# Fitting a nanobody to a LysR family regulatory protein

The site on this LysR family regulatory protein posed a mixed chemical problem. A leucine-rich strand offered backbone hydrogen bonds, and neighbouring helices added nonpolar surface, but arginine, lysine, glutamate and glutamine lay among them. A binder had to cover the greasy parts while accommodating these polar groups.

Target sequence: MDIRTLRYFVEVVRQQSFTRAAEKLFVTQPTISKMLKNLEDELNCTLLIRDGRKLLLTDTGRVVFERGLAILAEFRQLEAELSDINHLNKGVLRLGIPRWSAC

Starting nanobody (VHH): QVQLVESGGGLVQAGGSLRLSCAASGFTSSLKNMAWFRRAPGKEREFVAAIRLRIGYTYYADSVKGRFTISRDHAKNTVSLQMNSLRPEDTAVYYCAASRPYLVTVSYDEFYDYWGQGTRVTVSA

A model of the two together, with the target as the first chain:
């Protein structure tokens, strides 16, 4: 399981729609569907089910969504902290202090 | 076997605020989503806000974004709707709804199995 596959699944639930998630992520709906099927196969569980017109999360789907929101938030925080370190290092270099890149 | 009771409705002037509450009783531990819908006189019932109970993730109709806030009690048996900057077009009966299945689409009233009797909100000009 990787961050991109997790982001696709979380976005479907956030957008309440495969179509809207595909649009937001700049991919096709078949691409999202394939990635979700691959995620379910890797986890050996079903995350989404259709009951008539309703699209539902399974219990495992709920766990993946709820934990996925937290994981994606921490990943964005990690990226932001690395950007701040690079900004500080660039500022220190301009003041004549040696630089080492955090990335 | 789930009962929902709304409270907090009333008369308020435009620009004012009200806080609605929905108390859930019965087999409430398996509820996954709760929502507020409203019906103005002569109009169809429309979505207002929803919350995913376990994590507090929220959704709002465009007409109320920035003015209304749905939240849940830490005990998870009560949800509230804080309504600020009220307008006359917010006048309606407000209904609390709940679902046991974890709905992906939370804005369709026909997907909710449990409903309260409603609380009336009147916003005067």
């Amino acid at each position: 399981m990787d961050i991109r596959t997790l982001r696709y699944f979380v976005e479907v639930v956030r957008q309440q729609s495969f179509t809207r998630a595909a649009e937001k992520l700049f991919v096709t709906q078949p691409t999202i569907s394939k990635m979700l099927k691959n995620l379910e196969d890797e986890l050996n569980c079903t995350l989404l089910i259709r009951d008539g017109r309703k699209l539902l999360l399974t219990d495992t789907g709920r766990v993946v969504f709820e934990r996925g929101l937290a994981i994606l938030a921490e990943f964005r925080q990690l990226e932001a902290e690395l950007s701040d370190i690079n900004h500080l290092n660039k500022g220190v270099l301009r003041l004549g202090i040696p630089r080492w890149s955090a990335c | 076997q789930v009962q929902l009771v709304e409270s907090g409705g009333g008369l308020v002037q435009a620009g004012g605020s009200l806080r609605l509450s929905c108390a859930a009783s019965g087999f409430t531990s398996s509820l996954k989503n709760m929502a507020w819908f409203r019906r103005a006189p002569g109009k169809e019932r429309e979505f207002v806000a929803a919350i995913r109970l376990r994590i507090g993730y929220t959704y709002y109709a465009d007409s109320v974004k920035g003015r209304f806030t749905i939240s849940r009690d830490h005990a998870k048996n009560t949800v509230s709707l804080q309504m600020n900057s009220l307008r006359p077009e917010d006048t309606a009966v407000y209904y609390c709804a709940a679902s046991r299945p974890y709905l992906v689409t939370v804005s369709y009233d026909e997907f909710y199995d449990y409903w309260g009797q409603g609380t009336r909100v009147t916003v005067s000009a």

Numbering is sequential along each chain and follows no antibody scheme. Initially, the binder's CDR2 lay against the target's helices, while CDR3 paired with the backbone of target Leu55 and Leu57. Each mutant was made from the template, meaning the best design up to that point. All structures and effects on binding were computed, not measured.

## 1. V106K

The predicted verdict on V106K was a large loss. In CDR3, Val106 had hydrogen-bonded to target Gln16 through its backbone, and the lysine mutant could not be placed reliably. Lysine retains that backbone, so its length or charge was the likelier difficulty.

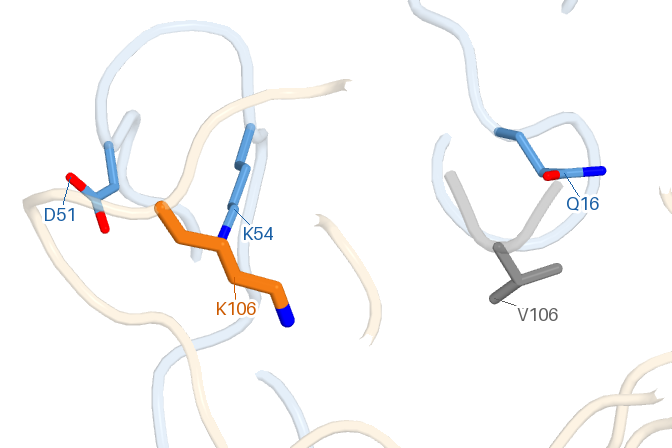
V106K laid onto the template's pose, with the old side chain gray, the new one orange and target Gln16, Asp51 and Lys54 blue. Each close-up shows one of several predicted models, with close polar atoms joined by dashes; the description keeps to bonds found in a majority of the models.

## 2. E110F

Predicted affinity following E110F turned out far lower. Glu110 in CDR3 had formed a salt bridge with target Arg53, and with phenylalanine no dependable binding mode emerged. Removing a negative charge beside this basic stretch of the target was a plausible cause.

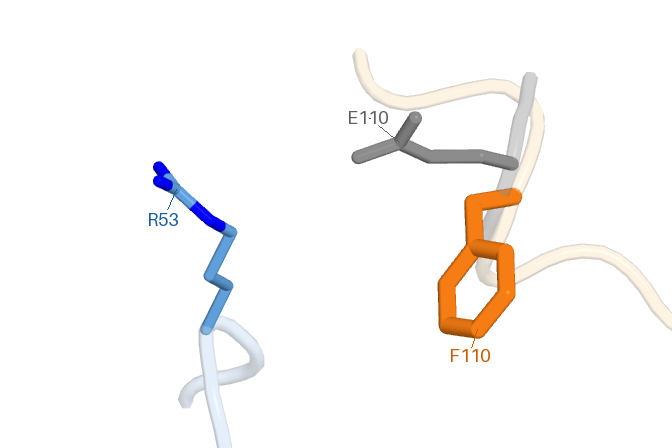
E110F beside target Arg53.

## 3. F111Q

For the F111Q mutant, modelled binding deteriorated sharply. Phe111 in CDR3 had rested against target Arg53 and Lys54, whereas glutamine left the complex uncertain. Both target residues carry their charges on hydrocarbon stems, which may have suited a nonpolar neighbour better than an amide.

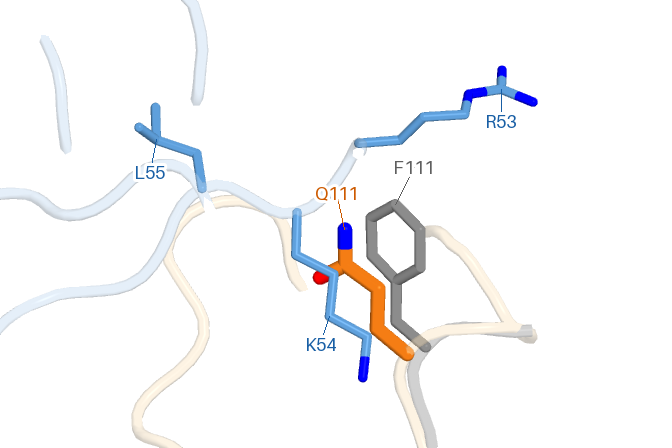
F111Q with target Arg53, Lys54 and Leu55.

## 4. V106H

The affinity prediction for V106H was a steep decline from the template. The mutant had no well-defined orientation, so Val106's backbone bond to target Gln16 could not be confirmed in it. Histidine is mostly uncharged, which suggested that lysine's charge had not been the only problem here.

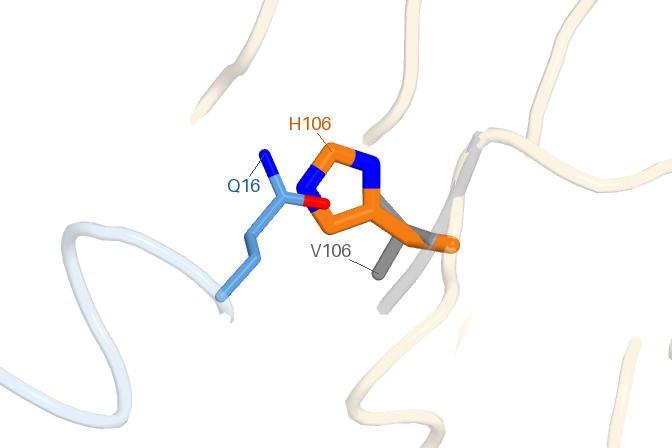
V106H laid onto the template's pose, near target Gln16.

## 5. S107G

S107G was judged a gain in predicted binding and was carried forward. Serine and glycine alike only grazed target Gln16, but their CDR3 neighbours shifted. Binder Val104 gained packing on target Val13. Binder Thr105 came to rest against target Gln16 and traded a hydrogen bond to that residue's backbone for one to the backbone of target Arg53. Glycine's conformational freedom may have let the loop settle more closely.

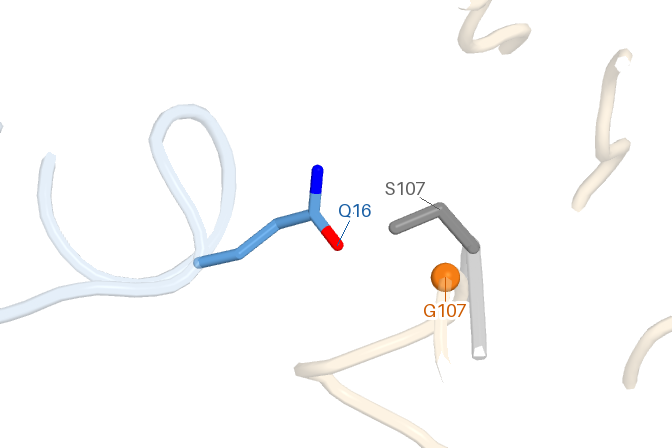
S107G beside target Gln16.

## 6. F111R

Computed affinity after F111R came out much lower. Phe111's packing on target Arg53 and Lys54 gave way to a complex with no trustworthy arrangement. Repulsion from these basic residues was plausible, although the glutamine result suggested that high polarity alone could be harmful.

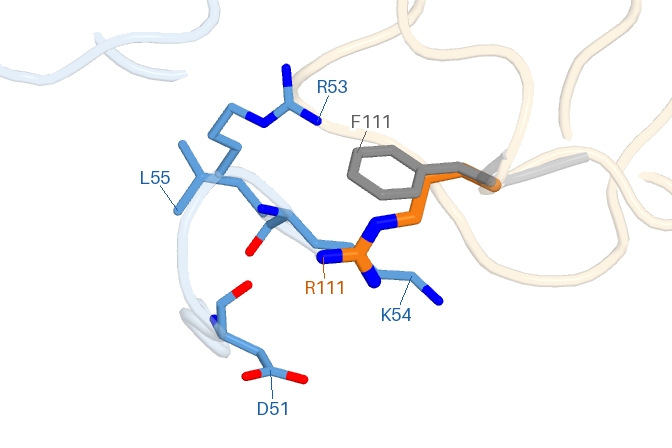
F111R laid onto the template's pose, with target Asp51, Arg53, Lys54 and Leu55.

## 7. Y102F

For Y102F, binding was predicted to deteriorate greatly. Tyr102 in CDR3 had paired backbone to backbone with target Leu57 and packed against Leu57 and Arg62. The mutant found no convincing fit. Phenylalanine lacks only the hydroxyl, so those contacts did not explain a loss this large.

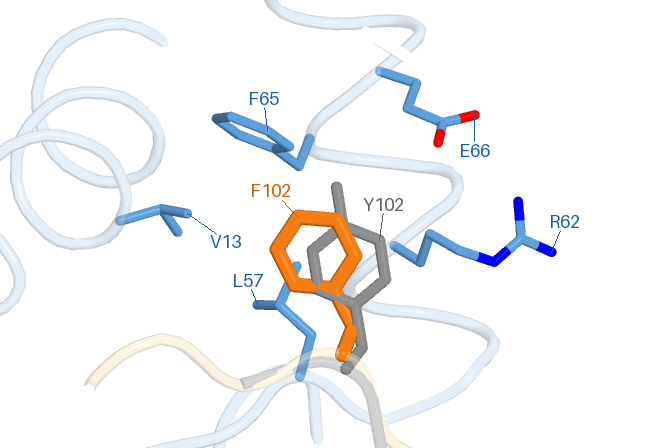
Y102F among target Val13, Leu57, Arg62, Phe65 and Glu66.

## 8. F111Y

The modelled affinity of F111Y showed no real departure from the template, which kept phenylalanine. Tyrosine still leaned on target Lys54 and added a hydrogen bond to its backbone. Packing on target Arg53 disappeared, as did binder Thr105's bond to the Arg53 backbone, so gains and losses may have cancelled.

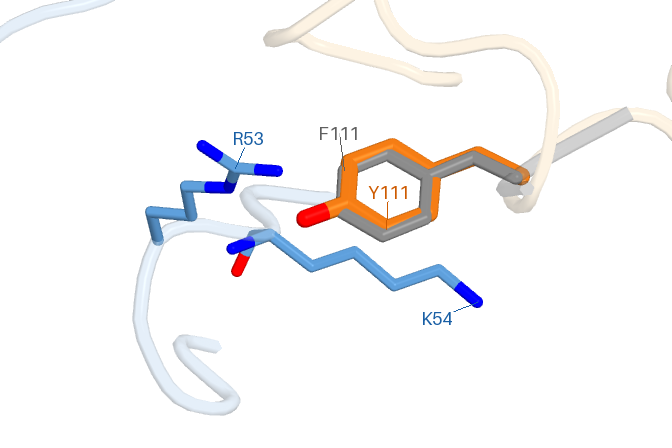
F111Y with target Arg53 and Lys54.

## 9. F111A

The computed verdict on F111A was neutral, and it was not adopted. Alanine still touched target Lys54, although its packing on target Arg53 and binder Thr105's bond to that residue's backbone were gone. The ring thus appeared dispensable, and glutamine and arginine had probably suffered from the polarity they introduced.

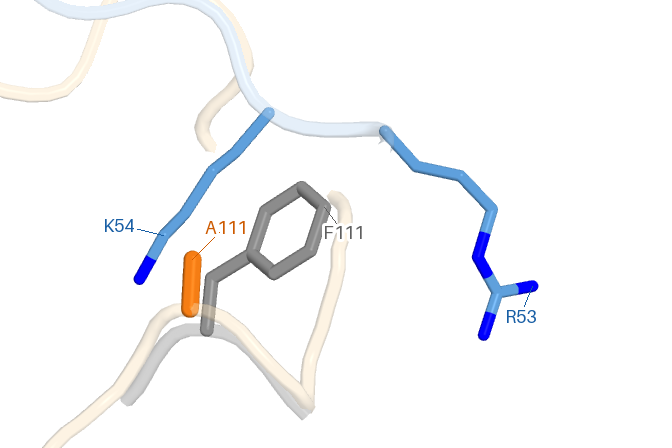
F111A beside target Arg53 and Lys54.

## 10. N33D

Expected affinity following N33D turned out far lower. Asn33 in CDR1 had made no persistent contact with the target, yet aspartate left the binder's placement unresolved. The contacts offered no explanation, though the new charge might have disturbed the binder's own loops.

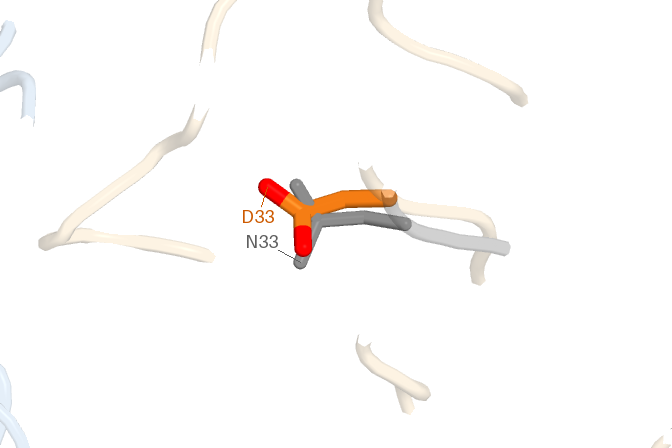
N33D, with no target residue close enough to be drawn.

## 11. I55L

For the I55L mutant, predicted binding worsened severely. In the template, Ile55 of CDR2 lay against Phe65 and Glu66 on a target helix, but leucine yielded no reliable complex. The side chains are isomers of similar hydrophobicity, which pointed to the position of the branch as the important difference.

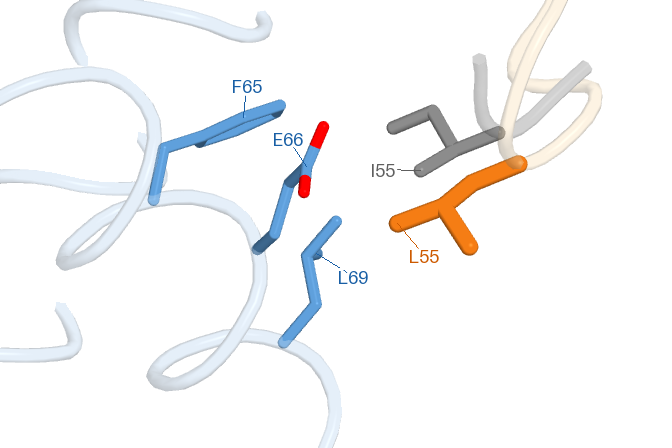
I55L with target Phe65, Glu66 and Leu69.

## 12. V106L

The affinity estimate for V106L was a large predicted decline from the template. Valine had supported a backbone bond to target Gln16, whereas leucine gave no settled binding mode. Charged, aromatic and aliphatic replacements had now fared alike. All were larger than valine and lacked its beta branch, so the loop may have needed that compact shape.

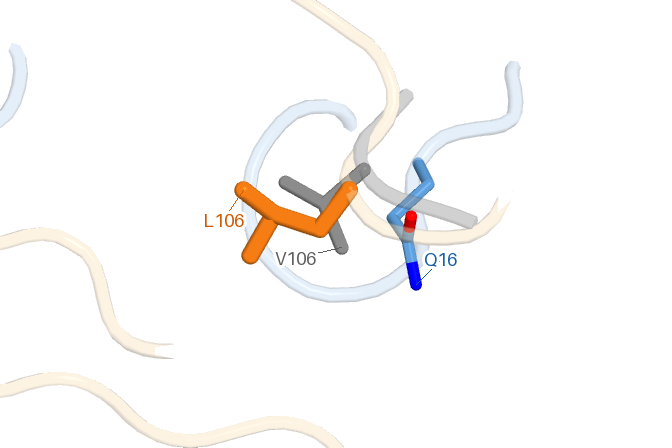
V106L laid onto the template's pose, beside target Gln16.

## 13. D109P

D109P registered a predicted gain and joined S107G in the template. Neither aspartate nor proline at this CDR3 position kept a lasting contact with the target, so direct contacts did not account for it. Proline restricts the backbone and may have favoured the loop's bound shape.

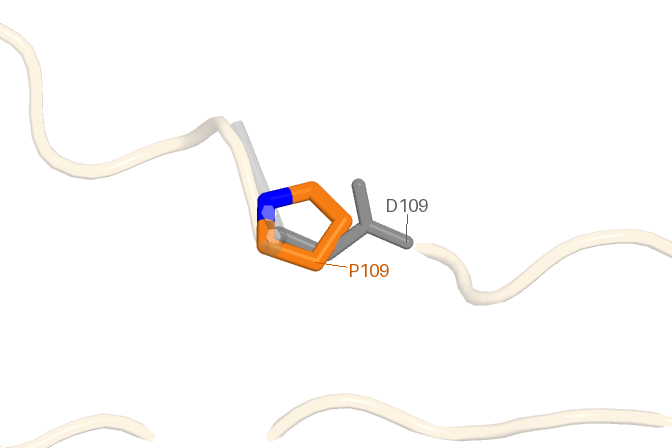
D109P, with no target residue near enough to appear.

## 14. T105S

Modelled affinity following T105S turned out lower. In this template, Thr105 of CDR3 packed against target Gln16 and Leu55, hydrogen-bonded to the backbones of target Arg53 and Leu55, and paired its own backbone with Leu55. Serine made only a hydrogen bond to the Gln16 backbone. Binder Leu103, Val104 and Tyr108 also lost their packing on target Leu56, Val13 and Arg53, respectively. Threonine's methyl group may have helped seat the loop.

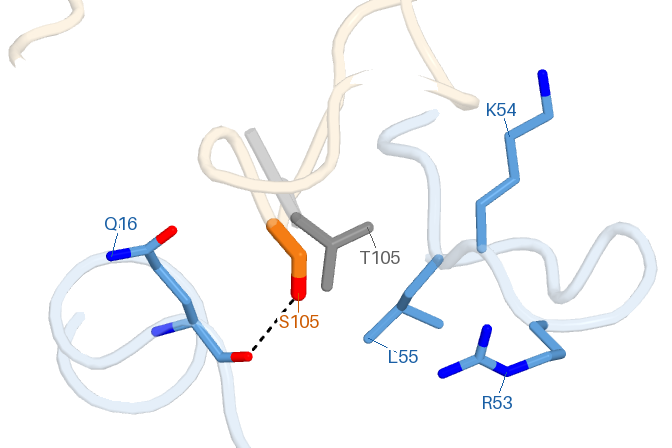
T105S with target Gln16, Arg53, Lys54 and Leu55.

## 15. T105V

For T105V, predicted binding persisted about unchanged, and threonine stayed. Valine kept only the packing on target Gln16, while binder Tyr59, Leu103 and Val104 lost packing on target Arg14, Leu56 and Val13, respectively. With so much lost here too, the contacts did not readily separate valine from serine. Valine shares threonine's beta branch, so shape seemed to matter more than the hydroxyl.

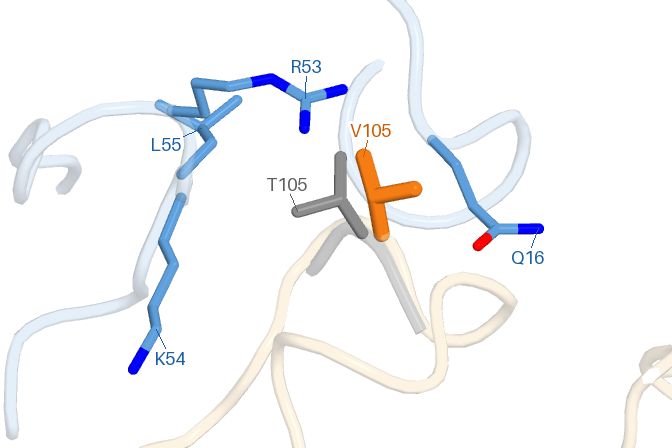
T105V among target Gln16, Arg53, Lys54 and Leu55.

## 16. R54K

The affinity prediction for R54K was a decline from the template. Like Arg54 in CDR2, lysine formed a salt bridge with target Glu66 and sat near the like charge of target Arg62. It no longer packed against Glu66, however, and binder Tyr59 lost a hydrogen bond to the backbone of target Arg14. Arginine's broad, flat tip may have offered something that charge alone did not.

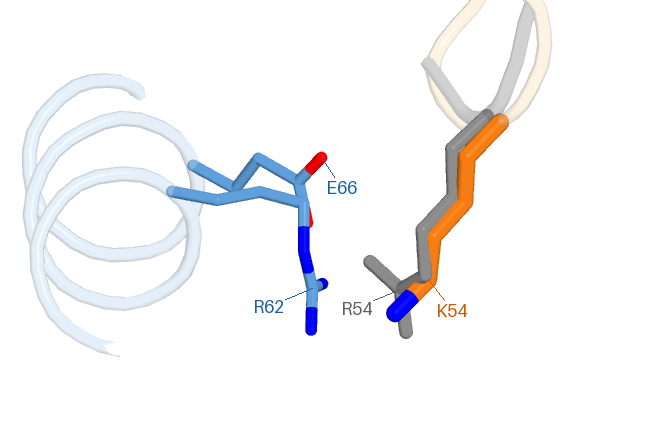
R54K with target Arg62 and Glu66.

## 17. R52F

The computed verdict on R52F was a gain, and this mutant became the template. By this stage, Arg52 in CDR2 only brushed target Val13 and Phe65. Phenylalanine packed against target Leu57 and Phe65, and binder Ile55 and Tyr57 also closed onto Phe65. A ring probably suited this nonpolar patch better than a charged group. The gain came even though binder Arg54 lost its salt bridge to target Glu66 and binder Tyr59 its bond to the backbone of target Arg14.

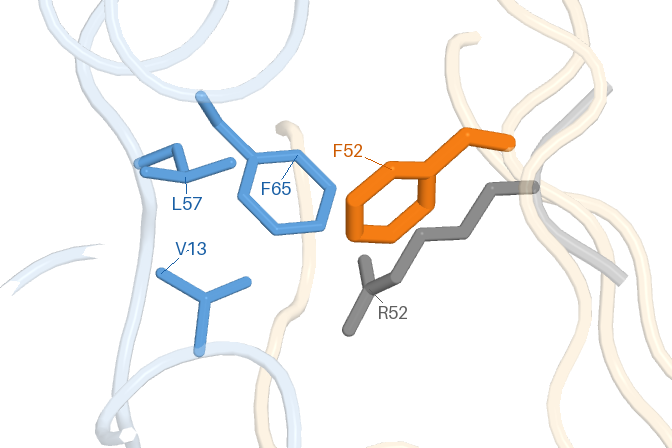
R52F with target Val13, Leu57 and Phe65.

## 18. F111L

Predicted affinity following F111L was essentially unchanged, so Phe111 remained. Leucine packed against target Lys54 but not Arg53. Elsewhere, binder Arg54 recovered its salt bridge with target Glu66, binder Thr105 gained packing on target Gln16 and Lys54, and binder Leu103 lost its contact with Lys54. The result fitted a position that accepted largely nonpolar side chains of varied size.

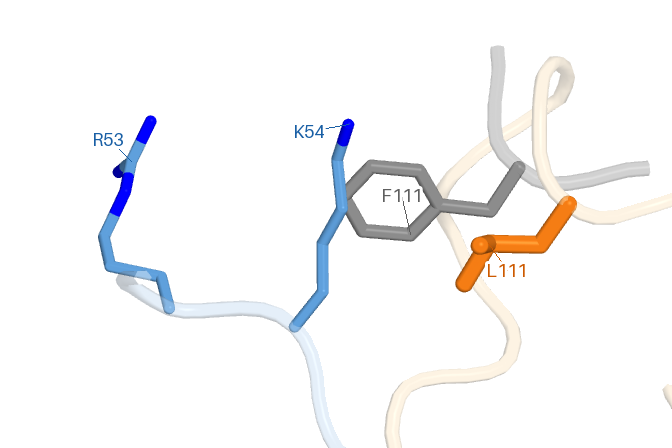
F111L beside target Arg53 and Lys54.

## The resulting design and what the target wants

The best design carried R52F, S107G and D109P. It was predicted to bind far better than the starting nanobody, with a confidently modelled interface.

Final sequence: QVQLVESGGGLVQAGGSLRLSCAASGFTSSLKNMAWFRRAPGKEREFVAAIFLRIGYTYYADSVKGRFTISRDHAKNTVSLQMNSLRPEDTAVYYCAASRPYLVTVGYPEFYDYWGQGTRVTVSA

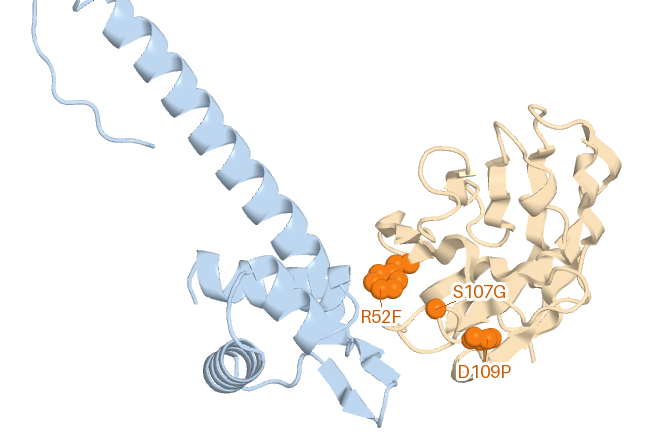
The whole final complex, with the target pale blue, the binder pale orange and the side chains changed by R52F, S107G and D109P as orange spheres.

The predictions favoured a CDR3 laid along the target's strand. Binder Tyr102 paired with the backbone of target Leu57, and binder Val104 and Thr105 with that of target Leu55, while binder Pro101, Leu103 and Val104 covered target Leu56. This loop did best with tyrosine at 102, a beta-branched residue at 105, valine at 106 and glutamate retained at 110. Glycine at 107 and proline at 109 helped with little or no contact, presumably by shaping the loop. Position 111 accepted phenylalanine, tyrosine, leucine or alanine.

In CDR2, the predictions favoured phenylalanine at 52 against target Leu57 and Phe65, supported by binder Ile55 and Tyr57, with arginine preferred to lysine at 54. They argued against larger residues at binder position 106, phenylalanine at 110, glutamine or arginine at 111, and aspartate at 33. They also warned against assuming that a conservative replacement is harmless, since Y102F, I55L and V106L each brought a large predicted loss.